Mutating a nanobody against a YerC/YecD protein

The starting design is a 122-residue nanobody that sits against a largely helical surface of a TrpR-like protein of the YerC/YecD family, from Alphaproteobacteria. All structures and effects on binding described here come from computation, not experiment.

Target sequence: MGYEYATNRIRNLCDTLSCIDDAEEVNSFLIDLCTPAELRALSERWQMARLLDSGGLSYRGIRAVTGVSTTTIGRVARFLKDESYQGYRRVLDHLKTHTTGH

Starting nanobody: QVQLQESGGGLVQAGGSLRLSCAASGTFYEIIIAGWYRQAPGKERELVAGIDESDRPTYADSVKGRFTISRDNAKNTVYLQMNSLKPEDTAVYYCAVHAEVPSPNGIIRLYWGQGTQVTVSS

Predicted structure:
Amino acid sequence: MGYEYATNRIRNLCDTLSCIDDAEEVNSFLIDLCTPAELRALSERWQMARLLDSGGLSYRGIRAVTGVSTTTIGRVARFLKDESYQGYRRVLDHLKTHTTGH
Amino acid sequence: QVQLQESGGGLVQAGGSLRLSCAASGTFYEIIIAGWYRQAPGKERELVAGIDESDRPTYADSVKGRFTISRDNAKNTVYLQMNSLKPEDTAVYYCAVHAEVPSPNGIIRLYWGQGTQVTVSS
Repeated sequence: MGYEYATNRIRNLCDTLSCIDDAEEVNSFLIDLCTPAELRALSERWQMARLLDSGGLSYRGIRAVTGVSTTTIGRVARFLKDESYQGYRRVLDHLKTHTTGH
Repeated sequence: QVQLQESGGGLVQAGGSLRLSCAASGTFYEIIIAGWYRQAPGKERELVAGIDESDRPTYADSVKGRFTISRDNAKNTVYLQMNSLKPEDTAVYYCAVHAEVPSPNGIIRLYWGQGTQVTVSS
């Protein structure tokens, strides 16, 4: 099983998620899809991205307050700034341009 | 919009105690992390104590064992109990919160208080 096979499975999952526009349905799907530990890890990474985006704290400061490892904070920060897919940045920017009071 | 109201600062003799309070009001879903920071004249602002949404505290080395951070989620208030105060603790103390706001939905924003002076005399 090569890298291309895993990519096809990932594409199908992404296509499925993109069809769900109800947060409660997404939550139910993620609960079934993930172990509790996996879901916690995903939610923690996303919250870390949001905290880093909010500003005002160094990575050391965020580590001190949150207790998240320097390795994890560094990875989220690197993906937020430097990695080619820019998934965190794209979602954050989307949220900032789509106000709930439209 | 989140507003922070700080109280509890003042003048105290070395070895004394003060309790700072920071009440958050306005439109937000949740305070994700909150902290107390301090800035002495000519120095950079530094984190003194922080607390996350699970009430896990953390402290700067210089205040460990003397200061205690806590929060009351029902009142959206963060506290800093400062015991065994030293002249070196003299600074303006600032409350800050990272809060999840409803507009834009899903975004965490940083809010600062105005600061309260703590002066510890020898």

Residues are numbered sequentially along each chain, not by an antibody scheme. The binder's CDR1 and CDR2 cover the target's Gln47, Leu51 and Ala64 to Thr66, while its framework touches target Leu57 and Val65. CDR3 lies across target Arg50, Leu51 and Ser54 and reaches Leu95 and Lys96. Each round mutates the running best, initially this design.

Round 1 puts tryptophan in place of Asn105, a CDR3 residue that only grazes target Leu95. The variant shows greatly reduced predicted binding. No reliable pose emerges, so the cause is uncertain, though the loop may not accommodate so large a ring in this setting.

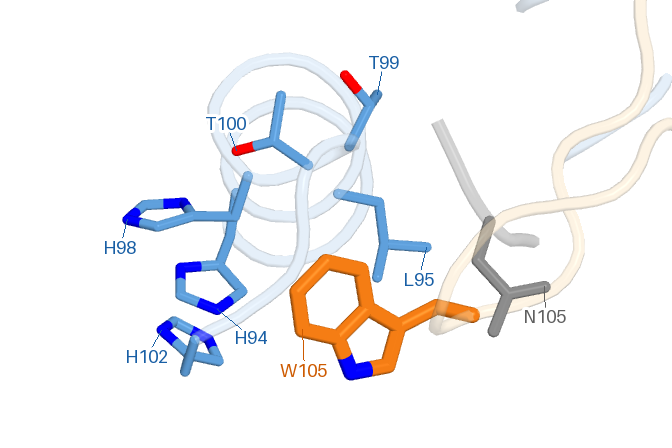
Tryptophan in place of Asn105 near target Leu95, His98 and Thr100, with the old side chain gray, the new one orange and target residues blue. Dashes in these pictures mark polar contacts in a single prediction; the description keeps to bonds found in a majority of the models.

Round 2 puts leucine in place of Ile33 in CDR1 and proline in place of Ile108 in CDR3. Ile33 rests on target Leu51, Val65 and Thr66, and Ile108 on target Arg50, Leu51 and Ser54. Relative to the running best, the pair makes a far poorer predicted binder, with no dependable pose. Leucine alters side-chain branching and proline constrains the backbone, so either could disturb the fit around target Leu51.

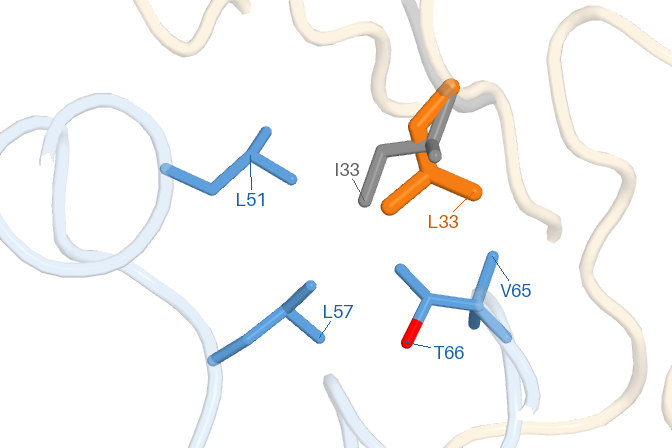
Leucine in place of Ile33, laid onto the earlier pose, with target Leu51, Leu57, Val65 and Thr66.

Round 3 puts alanine in place of Thr58 in CDR2, which touches target Ala64 and Val65 and hydrogen bonds to the Ala64 backbone. The model makes this variant look like a better binder, and it becomes the running best. Alanine keeps both packing contacts, while binder Arg56 shifts a backbone hydrogen bond from target Thr66 to Ala64. Binder Leu47 and Leu110 lose contacts, but the smaller side chain may let CDR2 settle more comfortably.

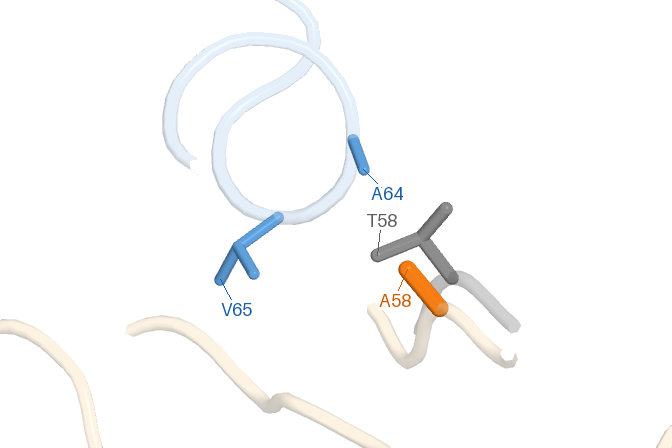
Alanine in place of Thr58, beside target Ala64 and Val65.

Round 4 again puts tryptophan in place of Asn105, which now lies against target Leu95. For predicted binding, the mutation is strongly detrimental. Once more the complex cannot be placed with confidence, so the change in CDR2 has apparently not helped CDR3 accept the ring.

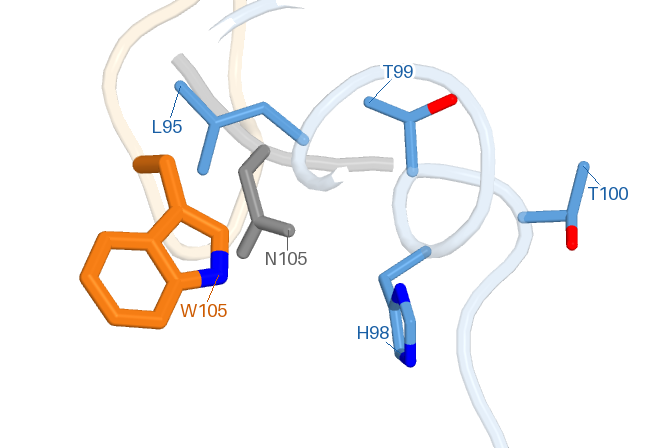
Tryptophan in place of Asn105, with target Leu95, His98, Thr99 and Thr100.

Round 5 puts tyrosine in place of Glu100 and phenylalanine in place of Leu110, both in CDR3. Glu100 forms a salt bridge with target Arg50, while Leu110 skims the target from Ser54 to Gly56. The computed result reads as a probable loss in affinity. Tyrosine leans on Arg50 and phenylalanine on target Gly56 and Leu57, but the salt bridge is gone, and binder Ile32 leaves target Gln47 and Leu51. The new packing may not repay those losses, although neither mutation can be blamed separately.

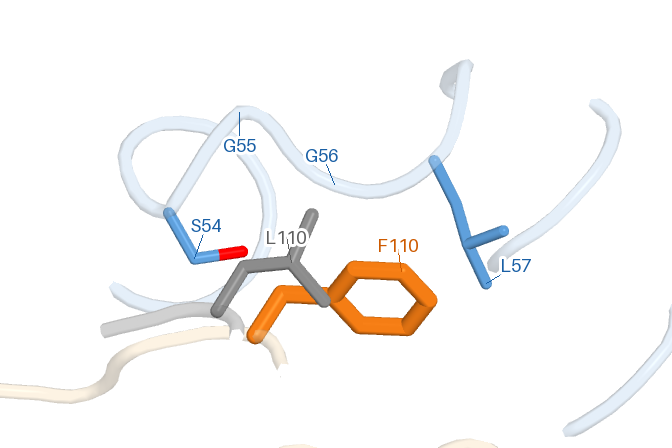
Phenylalanine in place of Leu110, alongside target Ser54 through Leu57.

Round 6 puts threonine in place of Pro104, a CDR3 residue resting on target Leu95, Lys96 and Thr99. The variant shows improved predicted binding and is carried forward. Threonine makes no lasting contact of its own, but binder Ile107 now reaches target Leu92. Removing the proline ring plausibly frees the loop to seat its other residues better.

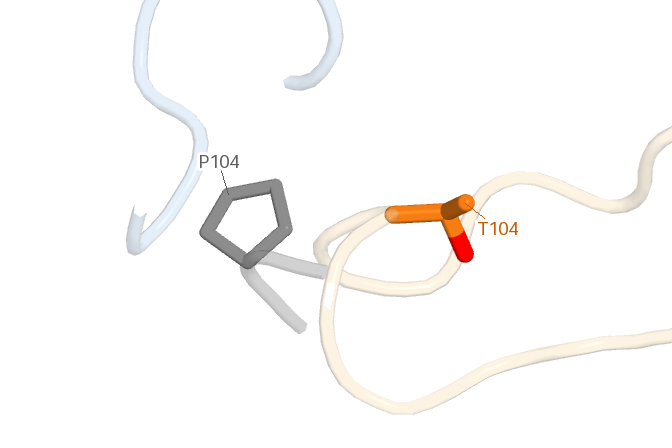
Threonine in place of Pro104, with the old binder laid onto the new pose and no target residue near enough to draw.

Round 7 returns to tryptophan in place of Asn105. The asparagine now touches target Leu95 and Thr99 and hydrogen bonds to the Leu95 backbone. Relative to the running best, the mutation makes a poorer predicted binder. Tryptophan stays against Leu95, but the hydrogen bond and the Thr99 contact disappear, and binder Ile107 loses target Leu92. In this loop, the ring seems to cost more than it supplies.

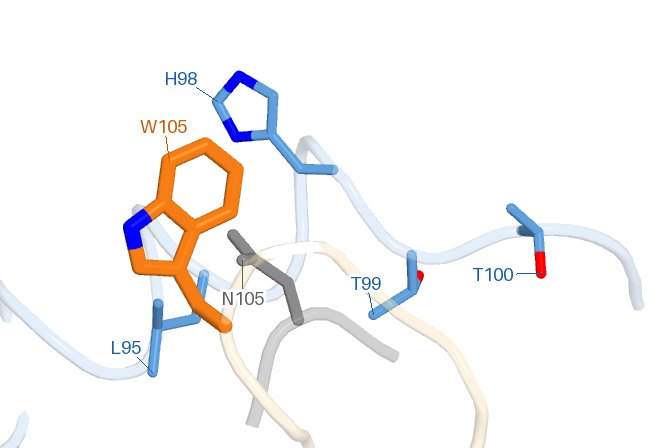
Tryptophan in place of Asn105, near target Leu95 and His98 to Thr100.

Round 8 puts glutamine in place of Leu110, which only brushes target Ser54, Gly55 and Gly56. The variant looks like a worse binder in the model. Glutamine brushes the same residues just as lightly, so the contacts do not explain the loss.

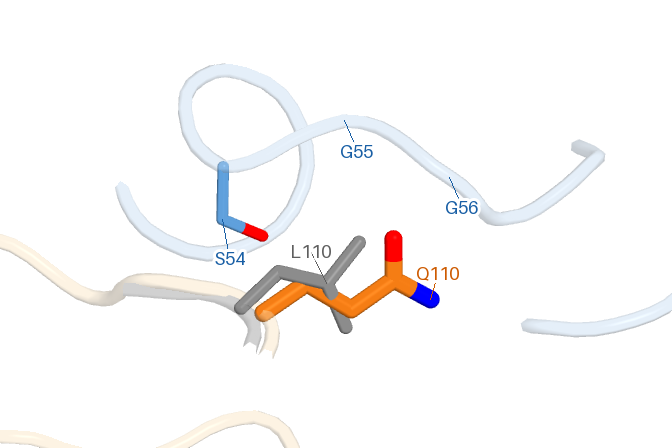
Glutamine in place of Leu110, beside target Ser54, Gly55 and Gly56.

Round 9 puts lysine in place of the binder's His98 in CDR3, which lies against target Leu51 and Leu57 and hydrogen bonds to target Ser54. As far as predicted binding goes, the mutation is severely detrimental, and no trustworthy pose remains. Histidine offers a flat ring for packing together with a polar edge. A flexible, charged lysine is probably a poor substitute beside the leucines.

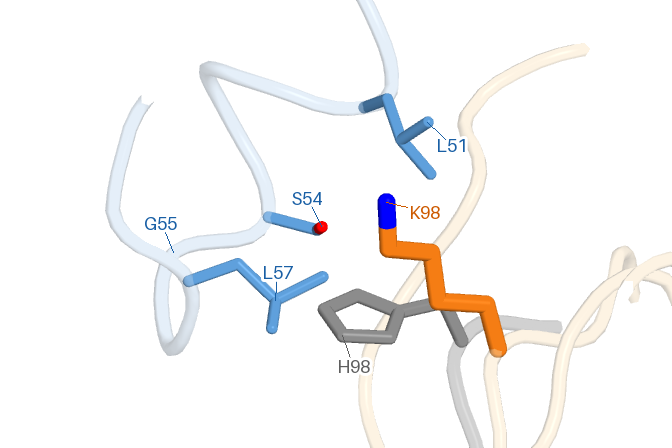
Lysine in place of binder His98, laid onto the earlier pose, with target Leu51, Ser54 and Leu57.

Round 10 puts threonine in place of Ile108, which covers target Arg50, Leu51 and Ser54. The prediction points to a large loss in affinity, with no settled pose. Threonine keeps the branched shape but is smaller and polar, which suggests that this site needs more hydrophobic surface.

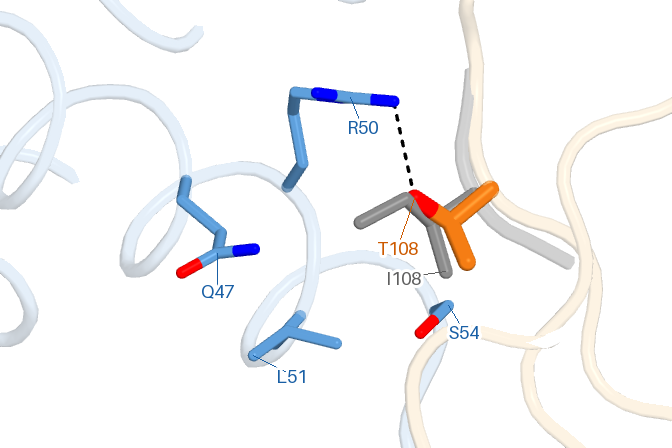
Threonine in place of Ile108, with target Gln47, Arg50, Leu51 and Ser54.

Round 11 puts aspartate in place of Val101 and tryptophan in place of Asn105, both in CDR3. Val101 has no consistent target contact, while Asn105 touches target Leu95 and Thr99 and bonds to the Leu95 backbone. The variant shows improved predicted binding, and both mutations enter the running best. Tryptophan lies against target Leu95 and Thr100 and hydrogen bonds to the backbone of target His98, while binder Thr104 gains target Lys96. Aspartate stays out of the interface, yet it is the only difference from round 7. It may favor a loop shape that suits the ring, although its effect alone is untested.

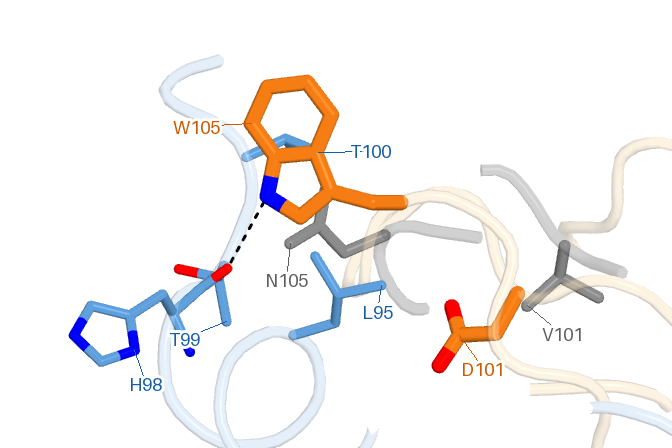
Tryptophan in place of Asn105 and aspartate in place of Val101, with target Leu95 and His98 to Thr100.

Round 12 puts leucine in place of Ser103 and histidine in place of Leu110. Ser103, in CDR3, shares a backbone hydrogen bond with target Thr100, and Leu110 skims target Ser54 to Gly56. The pair makes a far poorer predicted binder than the running best. Histidine bonds to the Ser54 backbone and touches Gly55 and Gly56, but Leu103 loses the bond to Thr100. Binder Ile33 and Arg56 also leave target Thr66, and Ala58 leaves target Ala64. The whole binder may have shifted, through either mutation or both.

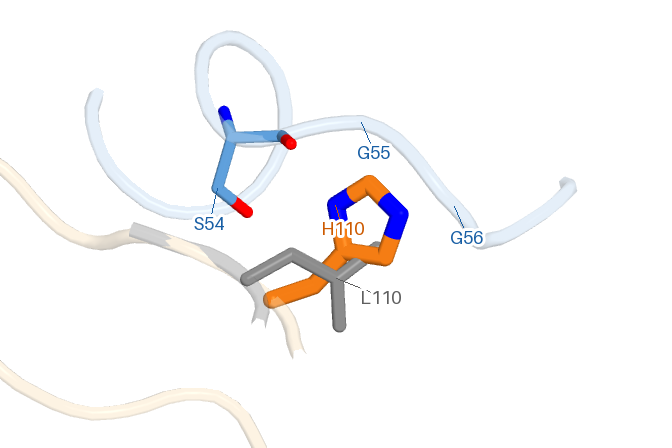
Histidine in place of Leu110, next to target Ser54, Gly55 and Gly56.

Round 13 puts glutamine in place of Ile108, over target Arg50, Leu51 and Ser54. In the model this looks like a much worse binder, with no credible pose. Glutamine is longer than threonine yet also fares badly, so the likely common problem is a polar group replacing hydrocarbon against Leu51.

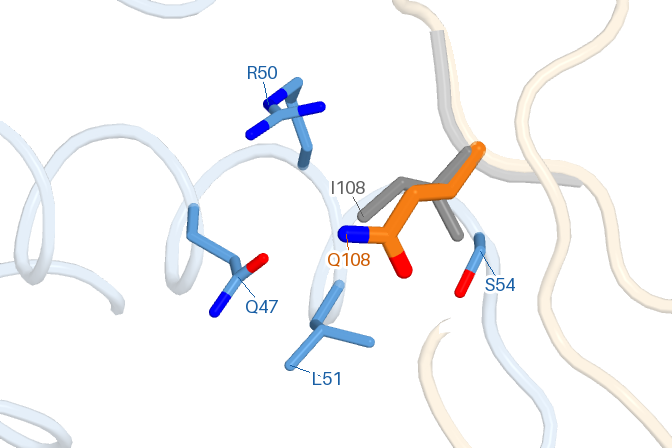
Glutamine in place of Ile108, laid onto the earlier pose, with target Gln47, Arg50, Leu51 and Ser54.

Round 14 puts methionine in place of the binder's Ile51, a CDR2 residue in slight contact with target Val65. For predicted binding the mutation is roughly neutral, and it is not kept. Methionine is equally marginal. Binder Asp52 replaces Arg56 against target Thr66, and a little CDR3 contact is lost. Exchanging hydrophobic residues probably matters little this far toward the edge.

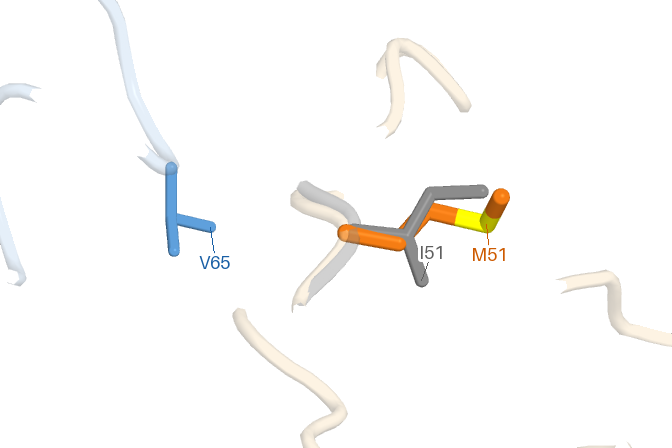
Methionine in place of binder Ile51, near target Val65.

Round 15 puts asparagine in place of both Ile32 in CDR1 and Thr104 in CDR3. Ile32 rests on target Gln47 and Leu51, and Thr104 on target Lys96. The computed result reads as a large loss in affinity. Asn32 hydrogen bonds to Gln47 but leaves Leu51, Asn104 moves to target Leu95 and Thr99, and binder Arg56 loses its bond to target Ala64. Uncovering Leu51 is a plausible cause, though the mutations are not separated.

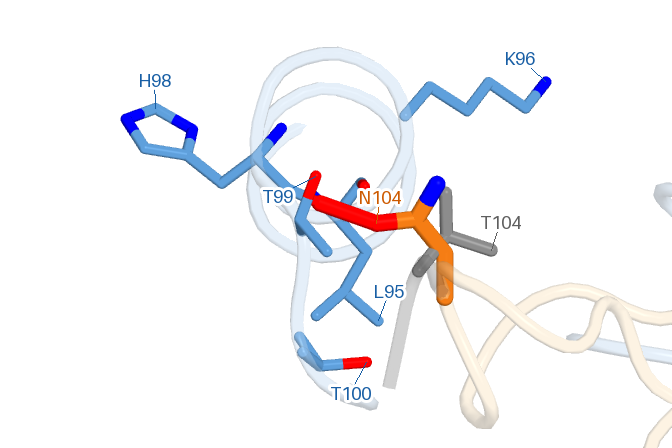
Asparagine in place of Thr104, with target Leu95, Lys96 and His98 to Thr100.

Round 16 puts glutamate in place of Ser103, whose backbone bonds to that of target Thr100. The variant shows reduced predicted binding. That bond survives, but binder Trp105 loses its packing on Thr100 and its hydrogen bond to target His98. As with leucine in round 12, a larger side chain may unsettle this part of the loop.

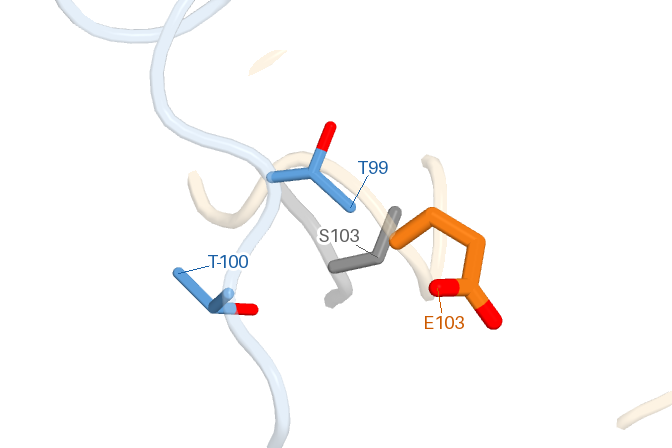
Glutamate in place of Ser103, beside target Thr99 and Thr100.

Round 17 puts serine in place of Gly106 in CDR3, whose backbone hydrogen bonds to target Arg50. Relative to the running best, this makes a poorer predicted binder. The bond persists, so the contacts offer no explanation. Glycine can adopt backbone angles that strain other residues, and the loop may rely on that freedom.

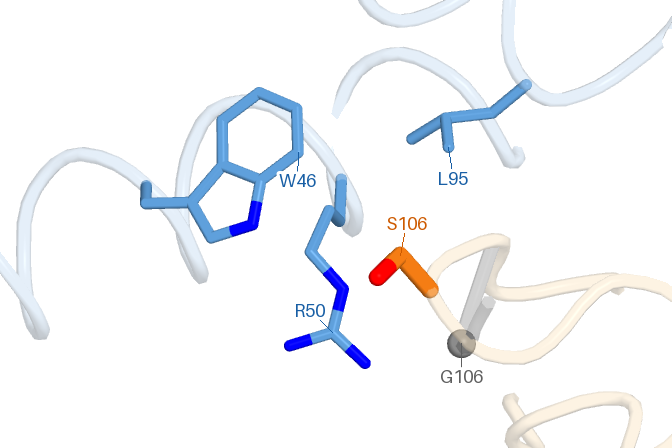
Serine in place of Gly106, with target Trp46, Arg50 and Leu95.

Round 18 puts serine in place of Asp52, a CDR2 residue that grazes target Val65 and Thr66. The variant looks like a better binder in the model and becomes the running best. Serine and binder Arg56 both settle against Val65, and binder Leu47 reaches target Leu57, although binder Glu53 loses its hydrogen bond to target Gln47. A small neutral group is probably easier to bury beside valine than a carboxylate.

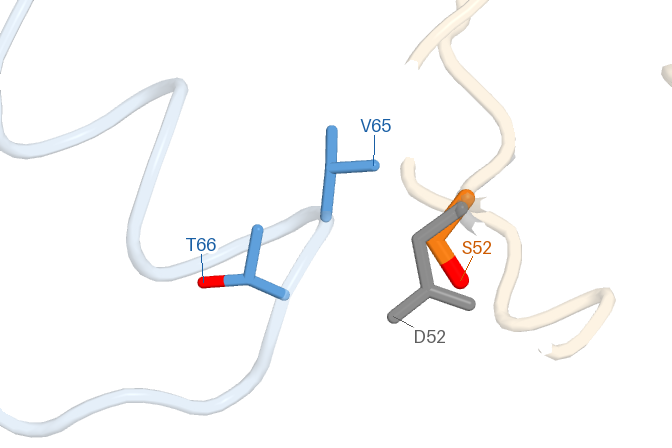
Serine in place of Asp52, near target Val65 and Thr66.

Round 19 puts isoleucine in place of Leu110, still lightly touching target Ser54 to Gly56. As far as predicted binding goes, the mutation is detrimental. Isoleucine makes the same faint contacts, while binder Pro102 loses a backbone hydrogen bond to target Thr100. That distant change hints that position 110 helps shape CDR3.

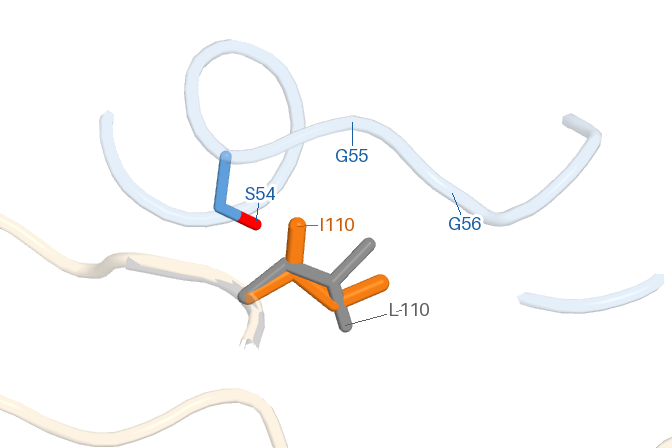
Isoleucine in place of Leu110, beside target Ser54, Gly55 and Gly56.

The best design overall is that of round 18, carrying Ser52, Ala58, Asp101, Thr104 and Trp105. It is predicted to bind far better than the start, and its interface is modelled with confidence.

Final nanobody: QVQLQESGGGLVQAGGSLRLSCAASGTFYEIIIAGWYRQAPGKERELVAGISESDRPAYADSVKGRFTISRDNAKNTVYLQMNSLKPEDTAVYYCAVHAEDPSTWGIIRLYWGQGTQVTVSS

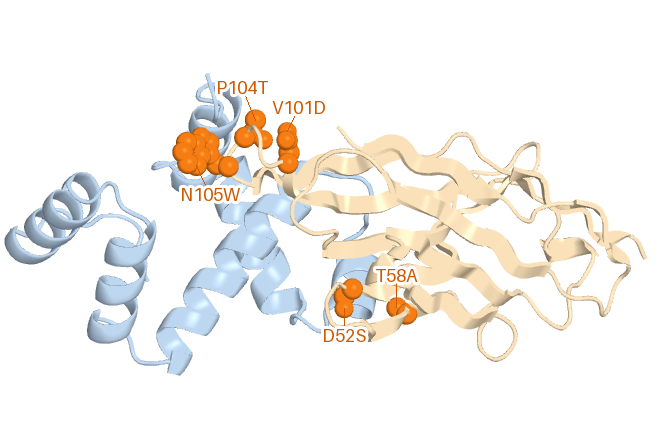
The final complex, with the target pale blue, the binder pale orange and side chains that differ from the start as orange spheres.

The predictions favor a binder that covers target Leu51 and Leu57 with hydrophobic side chains. Ile32, Ile33 and Ile108 gather around Leu51, while Ile33, Tyr37 and Leu47 meet Leu57. Binder His98 touches both and bonds to target Ser54. Target Arg50 takes a salt bridge from binder Glu100 and a backbone bond from Gly106. Near target Ala64 and Val65, small uncharged residues are favored at binder positions 52 and 58, with Arg56 bonding to the target's backbone.

Along the target's stretch from Leu92 to Thr100, the predictions favor a well-seated CDR3, with a small Ser103, threonine over proline at 104, and hydrophobic packing from Ile107 and Trp105, the latter only when accompanied by Asp101. They disfavor polar residues at binder position 108, lysine at 98, bulk at 103 and serine at 106. Every variant replacing Leu110 also fares worse, so even a residue with little target contact can be worth keeping.